Nanobody mutations against a RelE/ParE family toxin

The binder covered a largely helical face of a type II toxin-antitoxin system RelE/ParE family toxin from Alphaproteobacteria, a surface mixing hydrophobic side chains with charged, mostly acidic ones. Every structure and every effect on binding described here came from prediction, and none was measured.

Target sequence: MAKSRLEWREAARADLLAIVDYISDDNPDAALALLDDVEAKATQLVDNPKMYQAGRVAGTREMLVRKSYIVVYAEDARAVTILRVLHAAQMWPR

Starting nanobody (VHH): EVQLVESGGGLVQAGGSLRLSCVASGIILNTHLMAWYRQPPGNERDWVATIFGSLTLYADSVKGRFTVSRDNAKNTLYLQMNSLEPEDTATYYCWDKRKKIWGQGTLVTVSS

Structure prediction before any mutation:
Amino acid sequence: MAKSRLEWREAARADLLAIVDYISDDNPDAALALLDDVEAKATQLVDNPKMYQAGRVAGTREMLVRKSYIVVYAEDARAVTILRVLHAAQMWPR
Amino acid sequence: EVQLVESGGGLVQAGGSLRLSCVASGIILNTHLMAWYRQPPGNERDWVATIFGSLTLYADSVKGRFTVSRDNAKNTLYLQMNSLEPEDTATYYCWDKRKKIWGQGTLVTVSS
Repeated sequence: MAKSRLEWREAARADLLAIVDYISDDNPDAALALLDDVEAKATQLVDNPKMYQAGRVAGTREMLVRKSYIVVYAEDARAVTILRVLHAAQMWPR
Repeated sequence: EVQLVESGGGLVQAGGSLRLSCVASGIILNTHLMAWYRQPPGNERDWVATIFGSLTLYADSVKGRFTVSRDNAKNTLYLQMNSLEPEDTATYYCWDKRKKIWGQGTLVTVSS
């Protein structure tokens, strides 16, 4: 509990970058606002890592952001790890 | 008009450190996806690092050694380069994806 921290897998960083890159070409303030919102909500997971239900892949949980994005994460006693950031309509892992 | 000006390059011994700067005018850096690229002598430009807001991503060849950062008050992008090796010798460029604008580059030479 006192030692929990937030970690981001490289794939999740790349996912988020691709999303905000796409938005920023036409609406850079919206892209920054989404980035801030995702980061703030991900930070909240450190305090309550089981807040969201189990995800479609065993060992993961899924946090919905703004109805459009799914943050896939895992948690253990040491850390919350952000694994992927997906558009809600996408099929993942496929 | 958007302008990007790199500086901070020079000659450094292997194992050394340098910090490159990219001063921007005509844009607010925090609202743009910015990147560092490098062009080794006689080679193509290679991606080094990307930054947008607080989000950063690095090429495998530089992870753990290079850090991209930004000072919004100075509208300046930085590349801190540590543990430099001769293979890092290149002209380094900053790049604005949205405007498709390159700086003129700053040469880094890493000696043995």

Numbering runs sequentially along each chain, without an antibody scheme. At the start, the binder's CDR2 lay across target residues including Leu16, Leu17, Val20, Leu32 and Leu35, while CDR1 and CDR3 sat nearer Asp21 and Pro28. All mutations were in the binder, and each candidate was compared with the parent sequence, the best design up to that point.

1. N30R made the modelled interaction stronger. In CDR1, Asn30 had only grazed the target's Leu32. The longer, positive arginine lay against that leucine and formed a salt bridge with target Asp29, a plausible source of the gain. This candidate became the parent sequence.

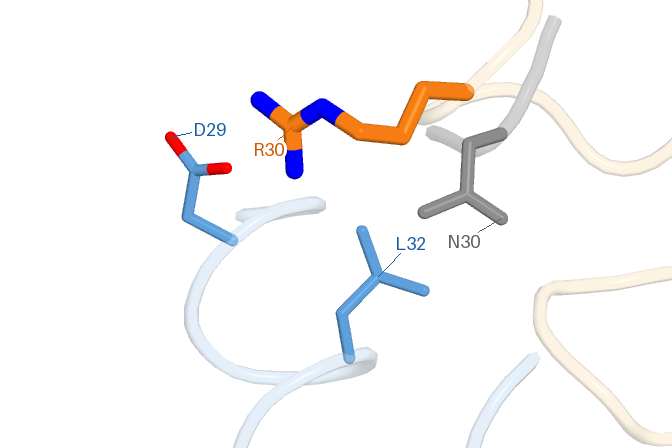
N30R beside target Asp29 and Leu32, with the old side chain gray, the new one orange and target residues blue. Dashes in these pictures mark polar contacts in a single prediction; a bond that most other predictions lack is treated as absent in the text.

2. With S54T, Y58H and K97D, the modelled interaction became much weaker, and the parent sequence stayed. Thr54 kept serine's hydrogen bond to target Glu39, and His58 gave up only a marginal contact. The likeliest cause was in CDR3, where Asp97 replaced lysine's salt bridges to target Asp21 and Asp25 with a negative charge near Asp21.

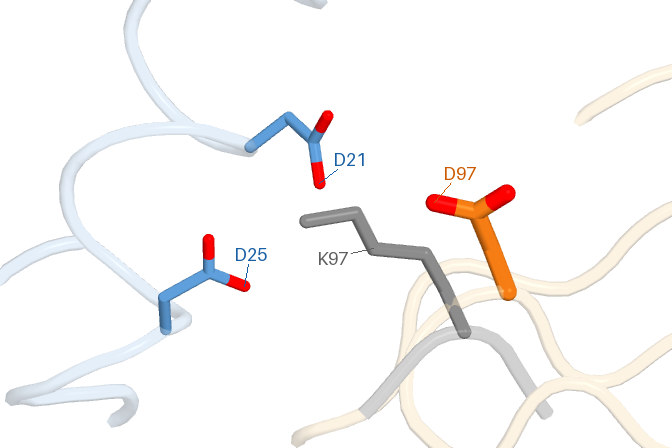
K97D with target Asp21 and Asp25.

3. T31N and K99R left the modelled interaction essentially unchanged and were not kept. Asn31 preserved threonine's contact with target Pro28 and added a hydrogen bond to Asp29, without evident benefit. Neither residue at binder position 99 engaged the target steadily.

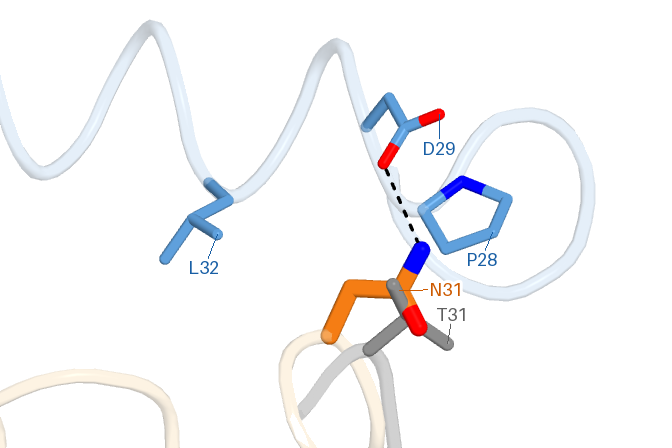
T31N with target Pro28, Asp29 and Leu32.

4. L55G and R98V weakened the modelled interaction sharply and were discarded. No reliable binding arrangement emerged. The binder's Leu55 had nestled among target Arg13, Leu16, Leu17 and Leu35, while Arg98 had been peripheral, so losing the leucine side chain probably mattered more.

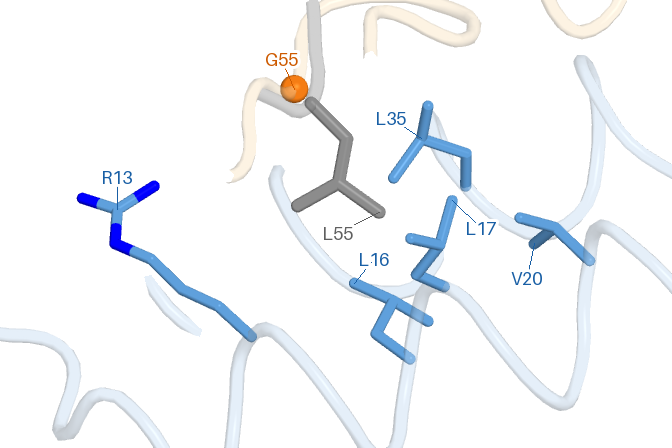
L55G laid onto the earlier design's pose, with target Arg13, Leu16, Leu17, Val20 and Leu35.

5. T31L and K97Y gave a weaker modelled interaction and were dropped. Leu31 met target Pro28 as threonine had. Uncharged Tyr97, however, made no lasting contact, again pointing to the lost salt bridges with target Asp21 and Asp25.

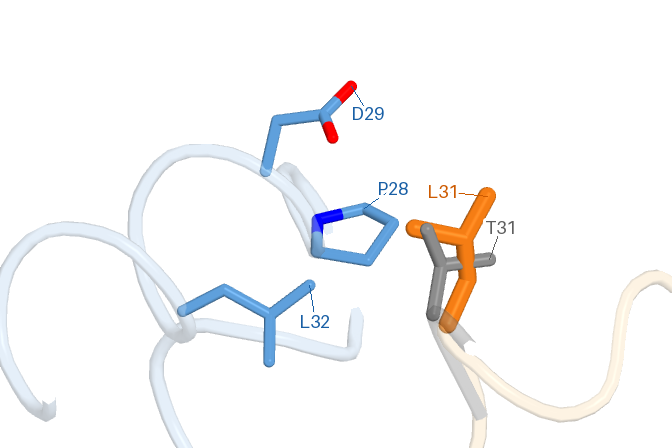
T31L with target Pro28, Asp29 and Leu32.

6. After F52S, G53A and T56I, the modelled interaction was far weaker, so the parent sequence stood. The binder could not be placed with confidence. Its Phe52 had covered target Val20, Ser24, Ala31 and Leu32, which a small polar serine could hardly do, although the other mutations may have contributed.

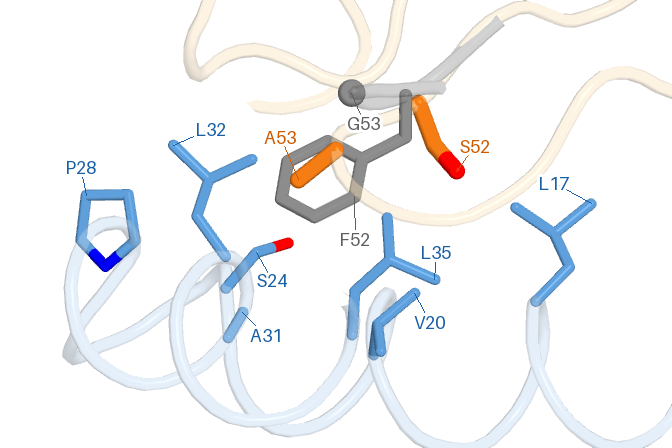
F52S and G53A laid onto the earlier design's pose, with target residues including Val20, Ala31 and Leu32.

7. L29S and S54F strengthened the modelled interaction and were carried forward. Position 54 traded a hydrogen bond to target Glu39 for an aromatic ring against Trp8, Leu16, Leu35 and Glu39, apparently extending the hydrophobic interface. Binder residue 29 had no steady contact before or after, while Arg30 switched its salt bridge from target Asp29 to Asp36.

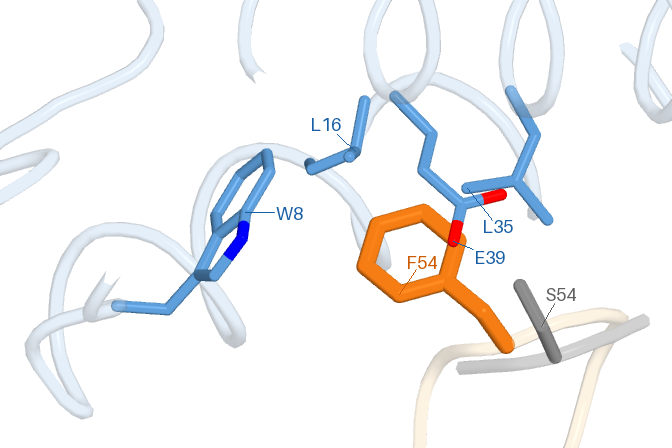
S54F with target Trp8, Leu16, Leu35 and Glu39.

8. R30N and L55T produced a much weaker modelled interaction and were rejected. Asn30 lost the salt bridge to target Asp36. The smaller Thr55 hydrogen-bonded to target Glu39 but let go of Arg13 and Leu16, and neighboring Phe54 lost its hydrophobic partners, suggesting that Leu55 helped seat the loop.

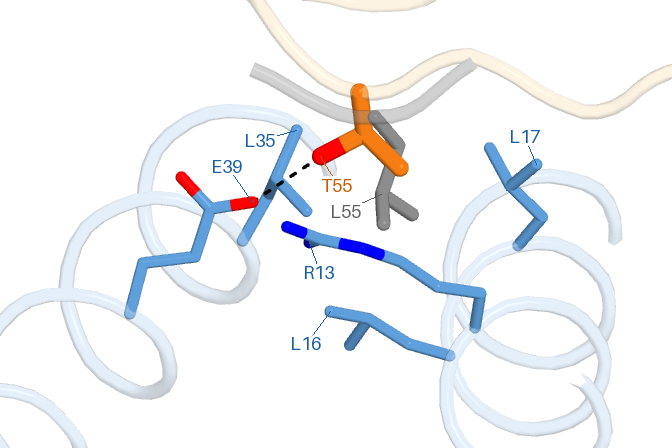
L55T with target Arg13, Leu16, Leu17, Leu35 and Glu39.

9. L33R and G53F left the modelled interaction far weaker and were not adopted. Leu33 had rested against target Asp21, and Gly53 had skimmed Leu32 and Leu35. The larger side chains may have crowded the interface, but the predicted placement was too uncertain to tell.

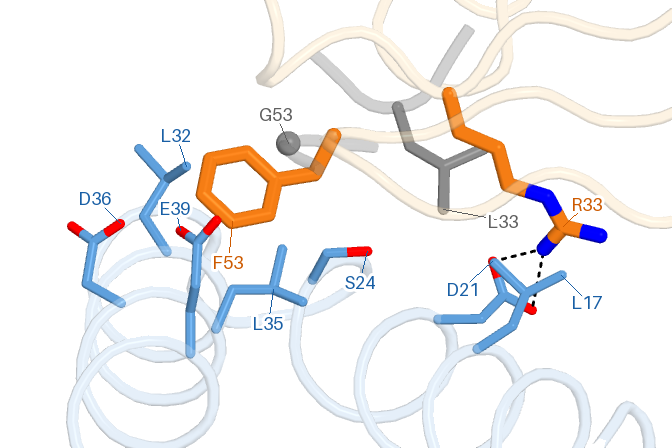
L33R and G53F with target residues including Asp21, Leu32 and Leu35.

10. The modelled interaction weakened greatly with F52H, G53I and R98Y, which were set aside. No dependable complex was predicted. Histidine brought polarity to phenylalanine's largely hydrophobic site, isoleucine added bulk beside it, and tyrosine replaced the arginine at target Pro28. Their effects could not be separated.

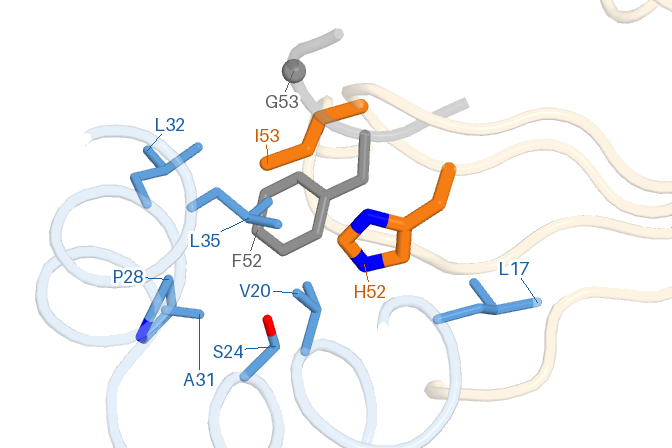
F52H and G53I with target residues including Val20, Ala31, Leu32 and Leu35.

11. F54S made the modelled interaction weaker, and Phe54 was retained. Serine recovered the hydrogen bond to target Glu39 but lost the contacts with Trp8, Leu16 and Leu35. Because binder Ser29 remained, this reversal showed that the phenylalanine itself contributed to candidate 7's gain.

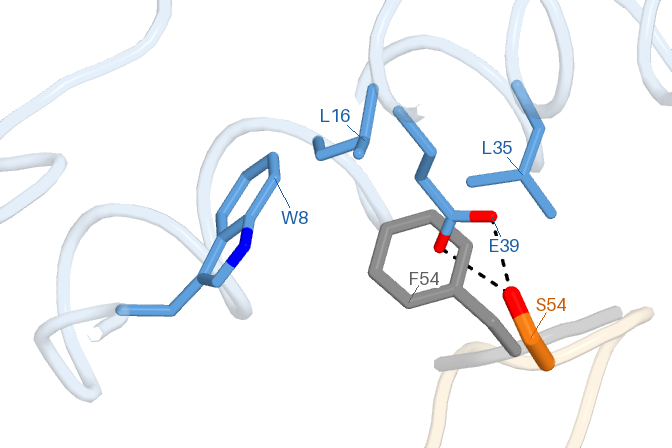
F54S with target Trp8, Leu16, Leu35 and Glu39.

12. With F54M, L57I and R98S came a far weaker modelled interaction, and none was kept. Flexible Met54 only brushed target Glu39, leaving the ring's site unfilled. Ile57 held target Ala14 and Leu17 but lost Glu10 and Arg13, and Ser98 no longer reached Pro28. These losses probably added together.

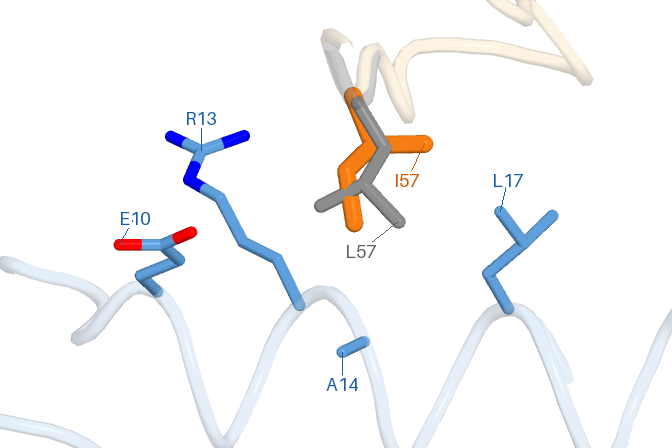
L57I with target Glu10, Arg13, Ala14 and Leu17.

13. F52K, F54I and R98Y greatly weakened the modelled interaction and were abandoned. The binder found no trustworthy position. Both CDR2 phenylalanines were gone, and a charged lysine facing target Val20, Leu32 and Leu35 was a likely liability.

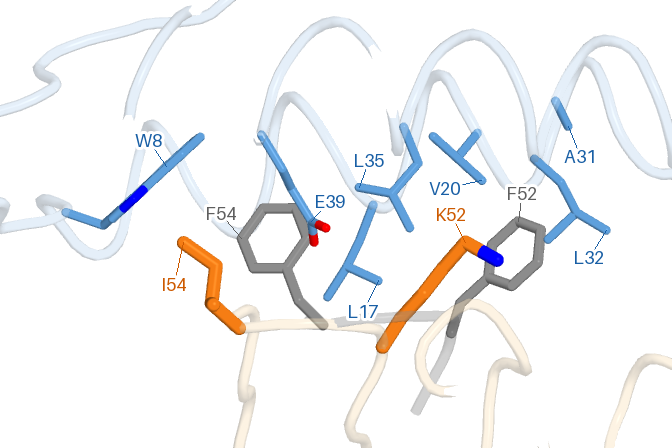
F52K and F54I with target residues including Trp8, Val20, Leu32 and Leu35.

14. T31N, F54W and K99R yielded a stronger modelled interaction and became part of the parent sequence. Trp54 kept phenylalanine's contacts and added a hydrogen bond to the backbone of target Leu35, as its ring NH allows. Binder Asn31 hydrogen-bonded to target Asp29, and Thr56 to Arg13, while Arg99 stayed unengaged. T31N and K99R had been neutral in candidate 3, which suggested tryptophan as the cause, though it was not tested alone.

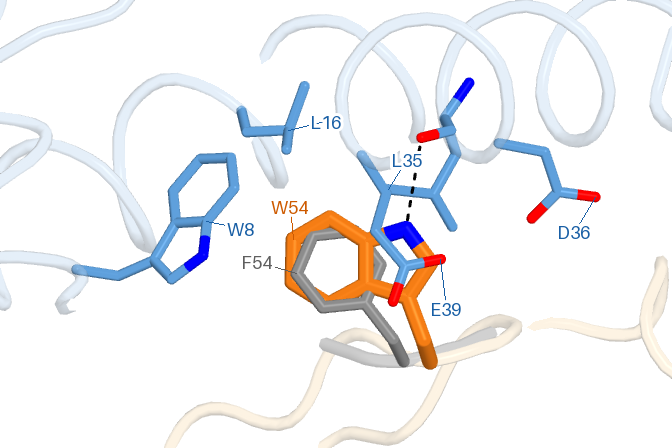
F54W with target Trp8, Leu16, Leu35, Asp36 and Glu39.

15. N31G, F52Y and L55P made the modelled interaction much weaker and were turned down. Gly31 lost the hydrogen bond to target Asp29, and Pro55 lost Arg13. Tyr52 touched target Leu17 and Val20 but left Ser24, Ala31, Leu32 and Leu35, perhaps because its hydroxyl fitted poorly or proline reshaped the loop.

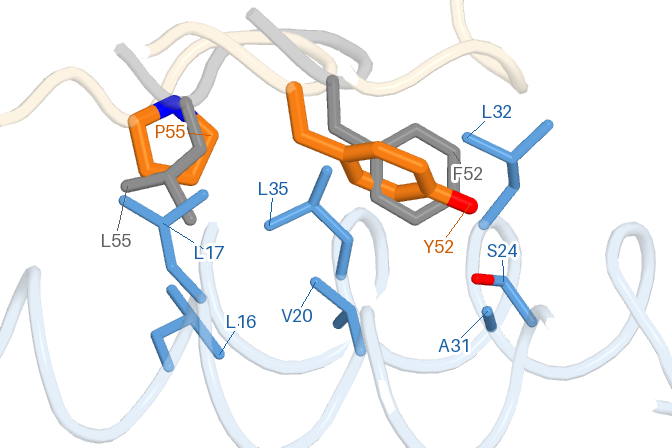
F52Y and L55P with target residues including Leu17, Val20, Leu32 and Leu35.

16. Under R30N and W54S the modelled interaction grew weaker, so the parent sequence remained. These reversions removed the salt bridge to target Asp36 and the ring contacts with Trp8, Leu16 and Leu35. Ser54's hydrogen bond to Glu39 evidently did not compensate, consistent with candidate 11.

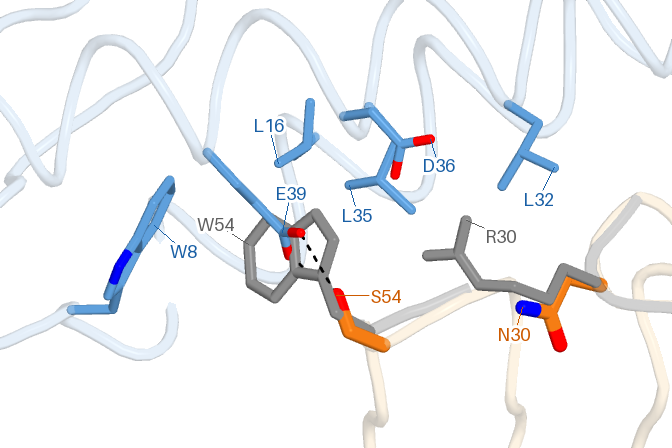
W54S and R30N with target Trp8, Leu16, Leu32, Leu35, Asp36 and Glu39.

17. N31L, F52L and Y58V led to a far weaker modelled interaction and were not retained. Leu52 shifted toward target Leu17 and Asp21, while Leu31 took over part of phenylalanine's site and lost the hydrogen bond to Asp29. Val58 stayed marginal. Hydrophobicity alone seemed insufficient to replace the ring.

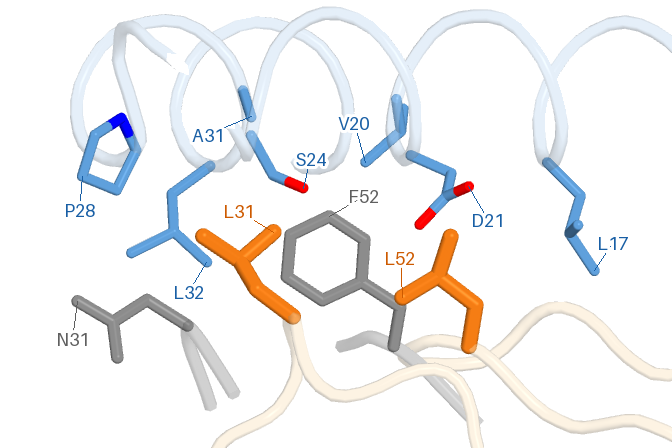
F52L and N31L with target residues including Leu17, Val20, Ala31 and Leu32.

18. K97T weakened the modelled interaction, and lysine stayed. Short, neutral threonine lost the salt bridges to target Asp21 and Asp25 and a hydrogen bond to the Asp21 backbone. This lone mutation supported the reading of candidates 2 and 5.

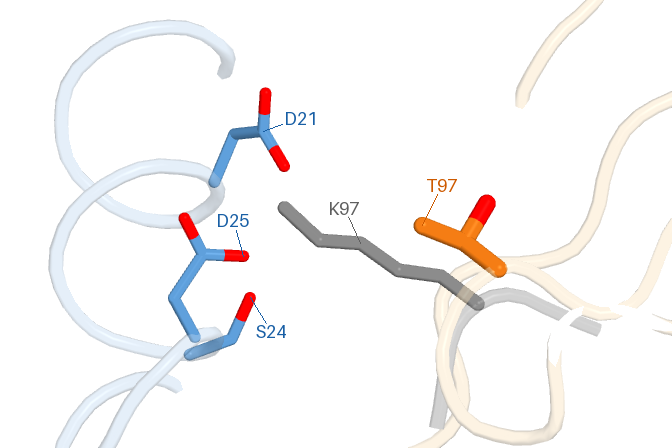
K97T with target Asp21, Ser24 and Asp25.

19. L55E left a much weaker modelled interaction and was declined. Glu55 gained a salt bridge to target Arg13 but lost Leu16, and binder Thr56 lost its hydrogen bonds to Arg13. Placing a carboxylate against target Leu17 and Leu35 probably cost more than the new ion pair returned.

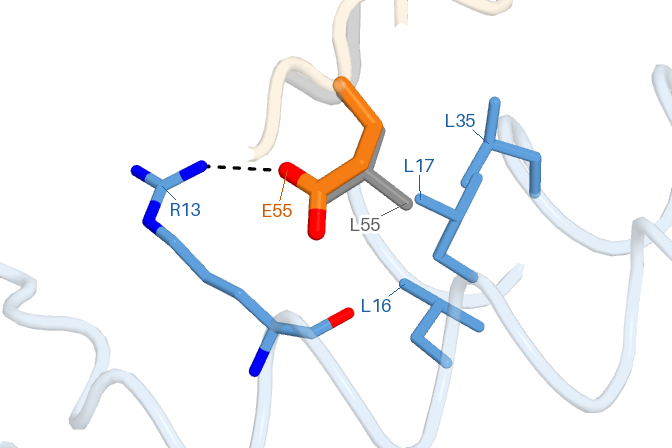
L55E with target Arg13, Leu16, Leu17 and Leu35.

Candidate 14 was the best overall, carrying L29S, N30R, T31N, S54W and K99R. Its interface was confidently predicted, and its modelled interaction was far stronger than the starting design's.

Final sequence: EVQLVESGGGLVQAGGSLRLSCVASGIISRNHLMAWYRQPPGNERDWVATIFGWLTLYADSVKGRFTVSRDNAKNTLYLQMNSLEPEDTATYYCWDKRRKIWGQGTLVTVSS

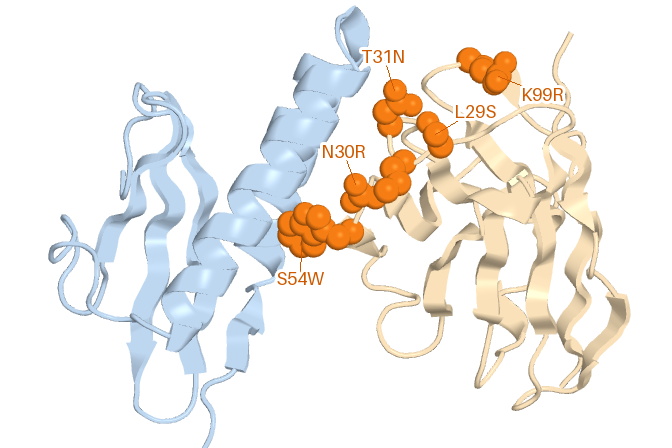
The final complex, with the target pale blue, the binder pale orange and side chains differing from the start as orange spheres.

The predictions favored a hydrophobic CDR2 flanked by positive charges. Binder position 54 did best with a large aromatic ring against target Trp8, Leu16 and Leu35, and position 55 with leucine beside Leu16, Leu17 and Leu35. Phe52 over target Val20, Ala31 and Leu32 also looked important, as did a small Gly53, though neither was mutated alone. At the edges, the models preferred Arg30 near target Asp29 or Asp36, and Lys97 at Asp21 and Asp25. They disfavored charged or small polar side chains in the hydrophobic center, even when these gained a salt bridge or hydrogen bond, and neutral or acidic replacements for Lys97.